The nanobody covers a mixed surface on its target, an AraC-type arabinose-binding/dimerisation domain-containing protein from Balneolales. Strands supply hydrophobic side chains, and the neighbouring loops offer charges and exposed backbone.

Target sequence: MAVRCEITYPSGDQFPERGILSETVHKNDHTALVVMHLAPGEELNEHTSKFPVWIQTMDGQGVLKTPTEEHEMRPGTWIFLNPSEEHAVYPSGDRILRFALVIMK

Starting nanobody: QVQLVESGGGLVQAGGSLRLSCAASGITDEIHDMAWYRQDPGKQRALVARISLSGSTKYDDSVKGRFTISRDNAKNTVHLQMNSLKPEDTAVYYCNAFFSDPYEAYWGQGTQVTVSS

This is the structural model for those sequences.
Amino acid sequence: MAVRCEITYPSGDQFPERGILSETVHKNDHTALVVMHLAPGEELNEHTSKFPVWIQTMDGQGVLKTPTEEHEMRPGTWIFLNPSEEHAVYPSGDRILRFALVIMK
Amino acid sequence: QVQLVESGGGLVQAGGSLRLSCAASGITDEIHDMAWYRQDPGKQRALVARISLSGSTKYDDSVKGRFTISRDNAKNTVHLQMNSLKPEDTAVYYCNAFFSDPYEAYWGQGTQVTVSS
């Protein structure tokens, strides 16, 4: 019997006043679900993932940049990244940018 | 299992210096960013300094010109040179390591820095 994993994300103030917070909500052999919090003025520098990733913006605003494109991140936006695609994430405005990553292994 | 161990904290007089060190063990992938955060009682952790794998740095405005972050990628260590210390720098300092694959962060246990006037 498959067991559905019930995941609760506390609504408390876990965000850093400055900097970046990464919270792993769930991880197993097939997938990882991570929520990222980027304070205003922070950035997630250019990097790649060895796995395909869906990114959904949960709160705030930002920009995801690749070498050739820029994509607006606003609540509800979904962005898919193929493995090895270089990207960086920049919050815009004065709110924390919060987004979820679904990493497919 | 990734573990971060801080050292170098302590009591120092204003105007003095400390060097914080953090060693990461259990590393299976490259560490994207290493950083130092501080925490004051009753507050959230706040970034003090961050250094990327390529050596790019970011500092909180209150420490620019006084603190220097550096890393040794071969040893997976990060250092914070804290010069011209002020009583306001008193806090618990935490080492942080961020792995962009799979987007995980790890924290050390913290080390107390106390600056007396």

Numbering is sequential along each chain. The binder's framework lies along target residues 17 to 20, its CDR2 reaches target Glu42, and its CDR3 sits among target Ser22, Lys27, His47, Lys50 and Leu101. All structures and shifts in binding described here are computed, and none has been checked by experiment. Each trial modifies the baseline, the best design so far.

## Trial 1: CDR1 and CDR2

I31P/S56T is predicted to leave binding about the same. Neither position makes steady contact with the target before or after, which probably explains the indifference. The starting design remains the baseline.

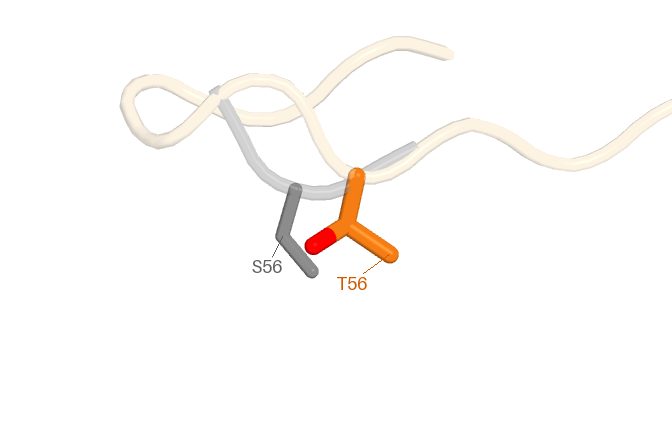
S56T, with the old side chain gray and the new one orange; target residues, blue in close-ups, are too distant to appear. Throughout, dashed lines are the polar contacts of just the one model drawn; the description keeps to bonds found in a majority of the models.

## Trial 2: Positions 100 and 105

S100N/A105M, in CDR3, is predicted to bind much better. Ala105 only grazed target Ser22, whereas Met105 packs against target Ile20, Leu21 and Ser22 and hydrogen-bonds to Ser22 through its backbone. Asn100 rests on target His47, as serine did. The long, flexible methionine plausibly covers hydrophobic surface beyond alanine's reach, although the changes are not separated here. Both enter the baseline.

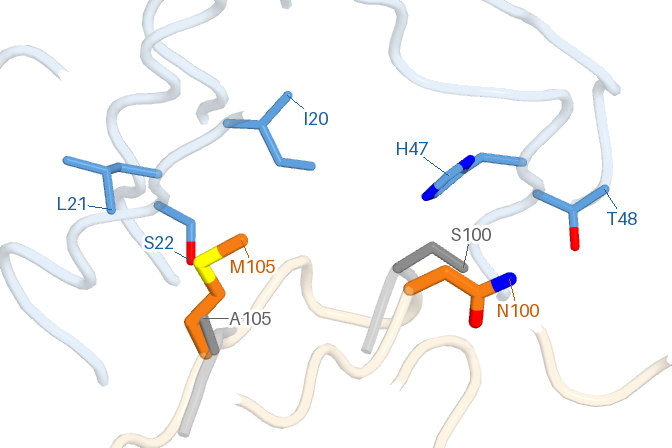
S100N/A105M beside target Ile20, Leu21, Ser22 and His47.

## Trial 3: Positions 56 and 103

With S56T/Y103E, the modelled interface improves. Glu103 keeps the backbone hydrogen bond to target Ser22 and the packing on target Leu101, but loses tyrosine's contacts with target Leu44, His47, His87 and Ile103. Binder Asn100 gains a hydrogen bond to the target Thr48 backbone, while Thr56 makes no steady contact. These contacts do not readily explain the gain. Both changes are carried forward.

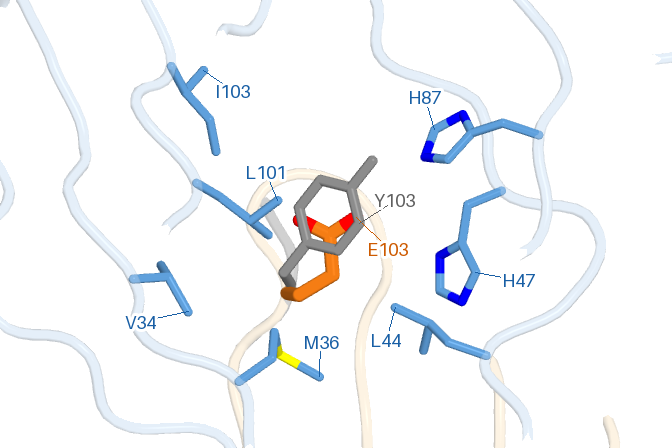
Y103E among target Leu44, His47, His87, Leu101 and Ile103.

## Trial 4: Positions 100 and 105

N100S/M105R is predicted to bind much worse, and no reliable bound arrangement emerges. Arginine would bring a charge to where methionine covered target Ile20 and Leu21, a plausible mismatch, but Asn100 is replaced too. The baseline stands.

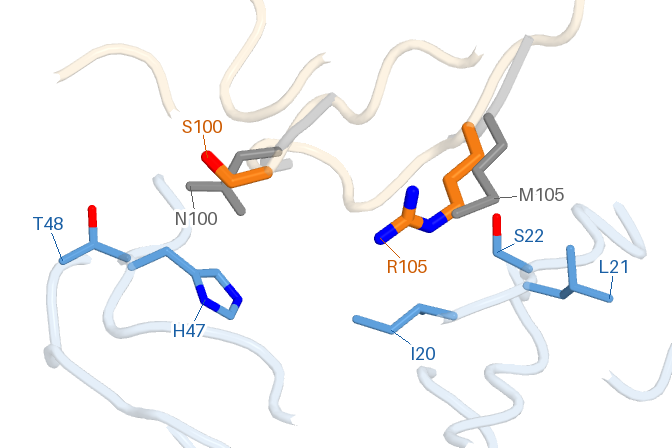
N100S/M105R with target Ile20, Leu21, His47 and Thr48.

## Trial 5: Positions 100, 103 and 105

The modelled interface deteriorates sharply with N100S/E103Y/M105I, which is set aside. Tyr103 regains target Leu44, His47 and His87, while Ser100 lacks asparagine's hydrogen bond to His47. Ile105 still packs on target Ile20 and Leu21 but loses the backbone bond to Ser22, and binder Arg45 loses its backbone pairing with target Glu17. The added packing apparently cannot offset these losses.

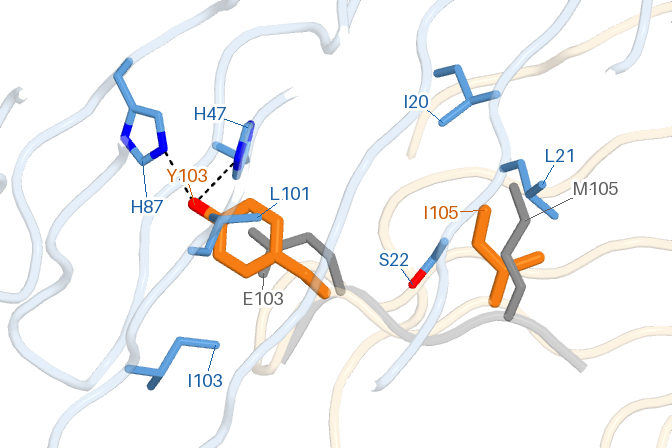
E103Y and M105I near target Ile20, Ser22, His47 and His87.

## Trial 6: Positions 100 and 105

N100S/M105I is also predicted to bind far worse, with no dependable placement on the target. Tyr103 is therefore not needed for such a drop. Isoleucine branches next to the backbone and may fit less easily than methionine. Neither change is kept.

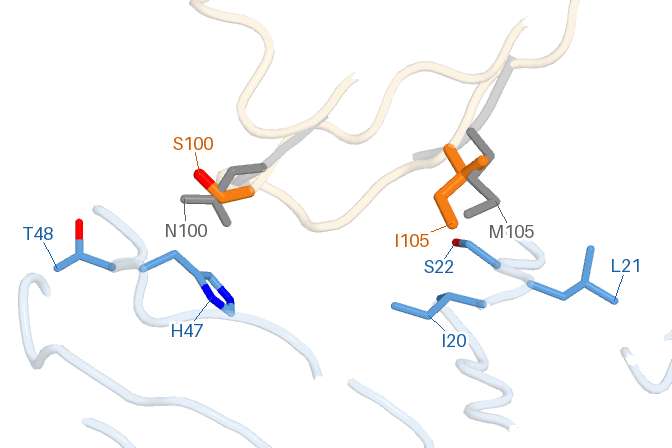
N100S/M105I against target Ile20, Leu21, Ser22 and His47.

## Trial 7: Positions 98 and 101

F98M/D101Q makes no appreciable difference to predicted binding. Met98 only brushes target Met36 and Leu44, where phenylalanine packed. Gln101 trades a hydrogen bond to target Ser49 for one to the target Phe51 backbone, and binder Asp29 gains a salt bridge with target Lys50. Gains and losses may cancel, and the baseline stays.

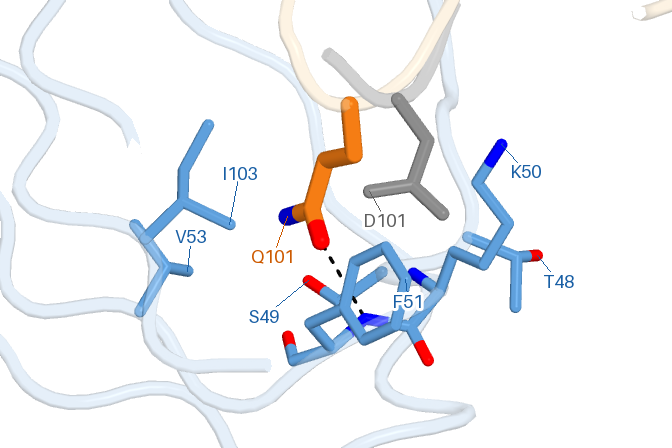
D101Q beside target Ser49, Lys50 and Phe51.

## Trial 8: Positions 100, 104 and 105

For N100Q/E104D/M105Y, predicted binding is much worse and the complex is too uncertain to show contacts. Aspartate shortens the side chain that paired with target Lys27, and tyrosine puts a rigid ring where methionine met target Ile20 and Leu21. Either could be costly, as could the longer Gln100. All are discarded.

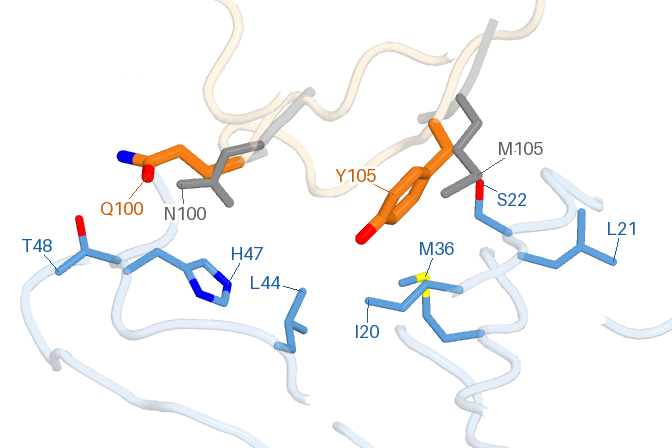
N100Q and M105Y near target Ile20, Leu21, His47 and Thr48.

## Trial 9: Positions 100 and 105

N100S/M105L is predicted to bind much worse, again without a trustworthy complex. Leucine is hydrophobic but branched, so shape may matter at 105, though the accompanying N100S still clouds that reading. The baseline is unchanged.

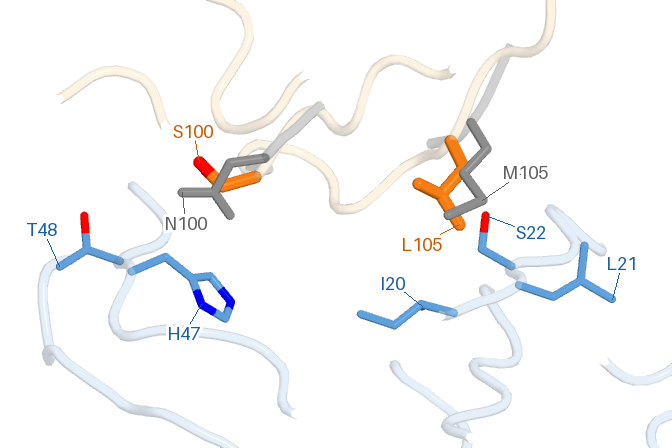
N100S/M105L with target Ile20, Leu21, Ser22 and His47.

## Trial 10: Positions 100, 102 and 103

N100S/P102V/E103L is predicted to bind better. Leu103 adds target Met36 to its packing on Leu101, a hydrophobic setting that should suit leucine. Val102 lies against target Lys50, whereas proline touched target Ala32, and binder Asp101 now pairs backbone to backbone with Lys50. Ser100 lacks asparagine's hydrogen bonds, yet is tolerated here, which suggests that replacing Met105 drove the earlier losses. All three changes join the baseline.

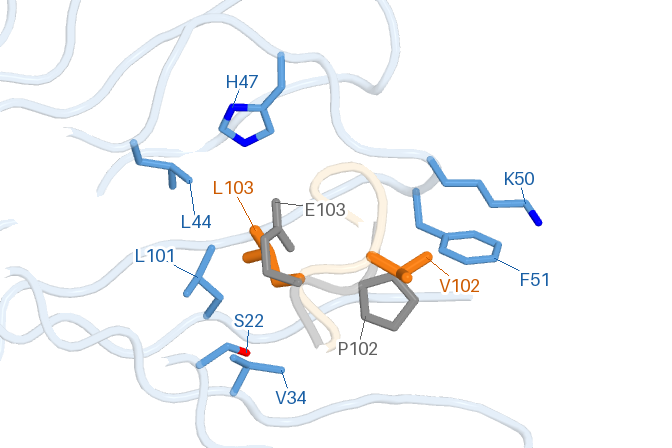
P102V and E103L among target Ser22, Val34, Lys50 and Leu101.

## Trial 11: Positions 58, 101 and 104

With K58Y/D101W/E104Y, the modelled interface deteriorates greatly. Tyr58 loses the salt bridge to target Glu42, and Tyr104 gives up the one to target Lys27, despite packing on target Lys27, Ala32 and Val34. Trp101 preserves aspartate's contacts with target Lys50. Aromatic packing seems a poor substitute for the charge pairs, and the changes are dropped.

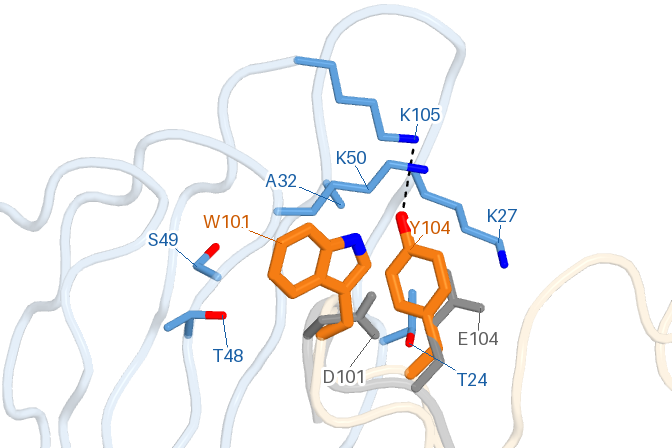
D101W and E104Y near target Lys27, Ala32 and Lys50.

## Trial 12: Positions 50 and 58

R50F/K58Y, in CDR2, is predicted to bind far worse and yields no credible docking. Arg50 lay at the edge of contact with target Glu42, and Lys58 formed a salt bridge with it. Removing both positive charges probably leaves that acid without a partner. The baseline holds.

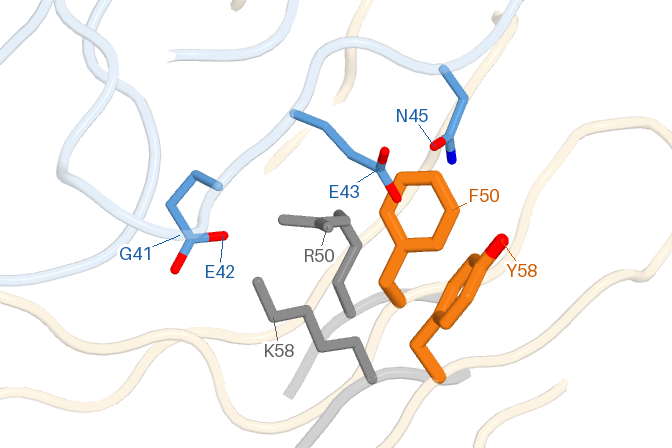
R50F/K58Y facing target Gly41, Glu42, Glu43 and Asn45.

## Trial 13: Positions 101 and 102

D101S/V102P makes the modelled interface much worse and is not adopted. Ser101 still touches target Lys50, but the backbone pairing disappears. Pro102 leaves Lys50 and hardly reaches target Ile103. Proline may restrict the loop's shape, and serine removes a negative charge near the lysine.

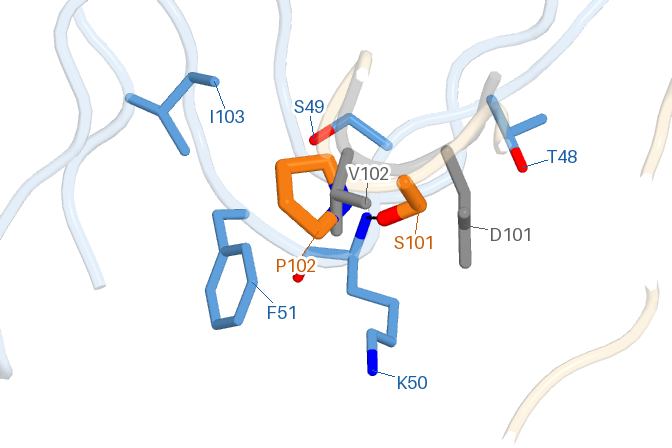
D101S/V102P beside target Ser49, Lys50 and Ile103.

## Trial 14: Positions 103 to 105

Predicted binding is far worse for L103M/E104H/M105S. Met103 adds packing on target Leu44 and His47, but His104 exchanges the salt bridge with target Lys27 for contact with target Thr24. Ser105 no longer reaches target Ile20 or Leu21. The losses at 104 and 105 likely dominate, and the baseline is retained.

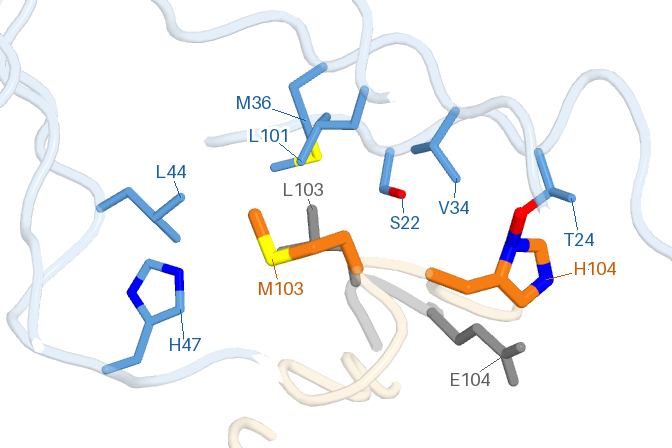
L103M and E104H near target Thr24, Met36, Leu44 and His47.

## Trial 15: Positions 101 and 105

D101H/M105S is predicted to bind much worse and goes no further. His101 keeps the backbone pairing with target Lys50, but both it and binder Val102 stop packing there. Ser105 touches only target Ser22, again giving up Ile20 and Leu21, which fits a need for hydrophobic reach at this position.

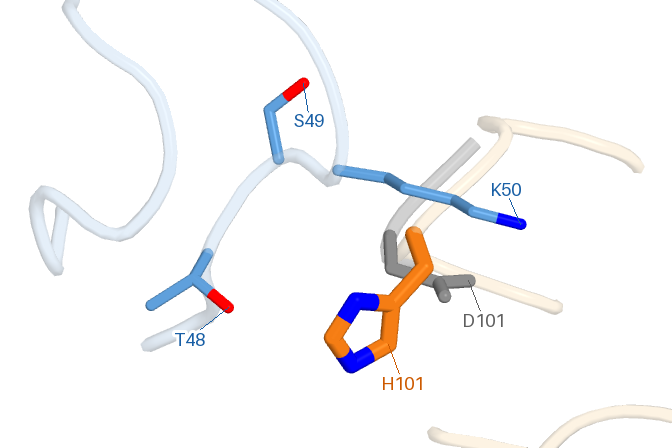
D101H beside target Thr48, Ser49 and Lys50.

## Trial 16: Positions 29, 98 and 100

The modelled interface deteriorates markedly with D29E/F98Y/S100V, even though Glu29 in CDR1 gains a salt bridge to target Lys50. Tyr98 keeps target Leu44 but loses Ile20, and Val100 packs on target His47 as serine did. Tyrosine's hydroxyl may be unwelcome among hydrophobic residues, but the contacts leave so large a drop unexplained. The baseline stays.

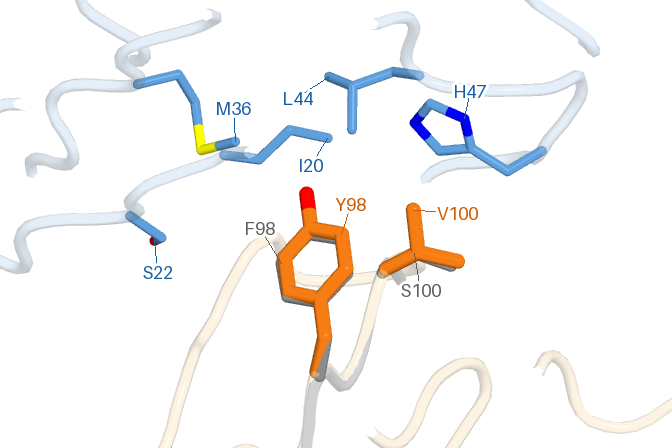
F98Y and S100V among target Ile20, Met36, Leu44 and His47.

## Trial 17: Positions 101 and 103

D101Y/L103Q is predicted to bind worse. Tyr101 keeps the contacts with target Lys50 but lacks aspartate's charge. Gln103 gains a hydrogen bond to target Ser49 and loses packing on target Met36. Either loss could be responsible, and neither change is kept.

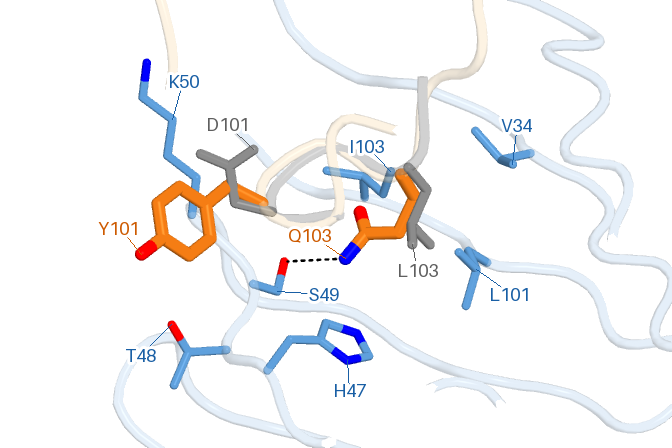
D101Y/L103Q near target Ser49, Lys50 and Leu101.

## What the target favors

The best design comes from trial 10. It differs from the start by S56T/P102V/Y103L/A105M and is predicted to bind much better, with a confidently modelled interface.

Final nanobody: QVQLVESGGGLVQAGGSLRLSCAASGITDEIHDMAWYRQDPGKQRALVARISLSGTTKYDDSVKGRFTISRDNAKNTVHLQMNSLKPEDTAVYYCNAFFSDVLEMYWGQGTQVTVSS

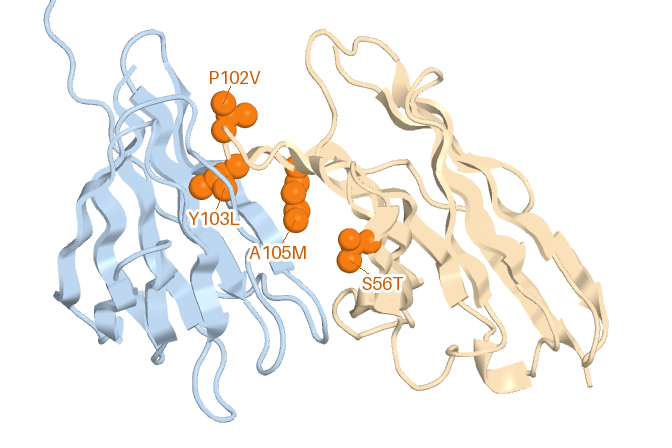
The final complex, with the target pale blue, the binder pale orange and side chains that differ from the start as orange spheres.

The predictions favor a binder whose framework follows target residues 17 to 20, with backbone pairing from binder Arg45 and Leu47 and a salt bridge from binder Asp60 to target Arg18. These positions were never varied.

In CDR3, the clearest preference is for methionine at 105, covering target Ile20, Leu21 and Ser22. Every design that replaced it with a small, branched, aromatic or charged residue fared much worse in the models, although always alongside other changes. The best combination also has Phe98 on target Ile20 and Leu44, Leu103 on target Met36 and Leu101, and Asp101 and Val102 along target Lys50. Position 100 accepts serine or asparagine against target His47.

The predictions also favor keeping binder Lys58 opposite target Glu42 and binder Glu104 opposite target Lys27. Avoid trading these charge pairs for aromatic bulk, or assuming that an extra contact elsewhere will repay their loss.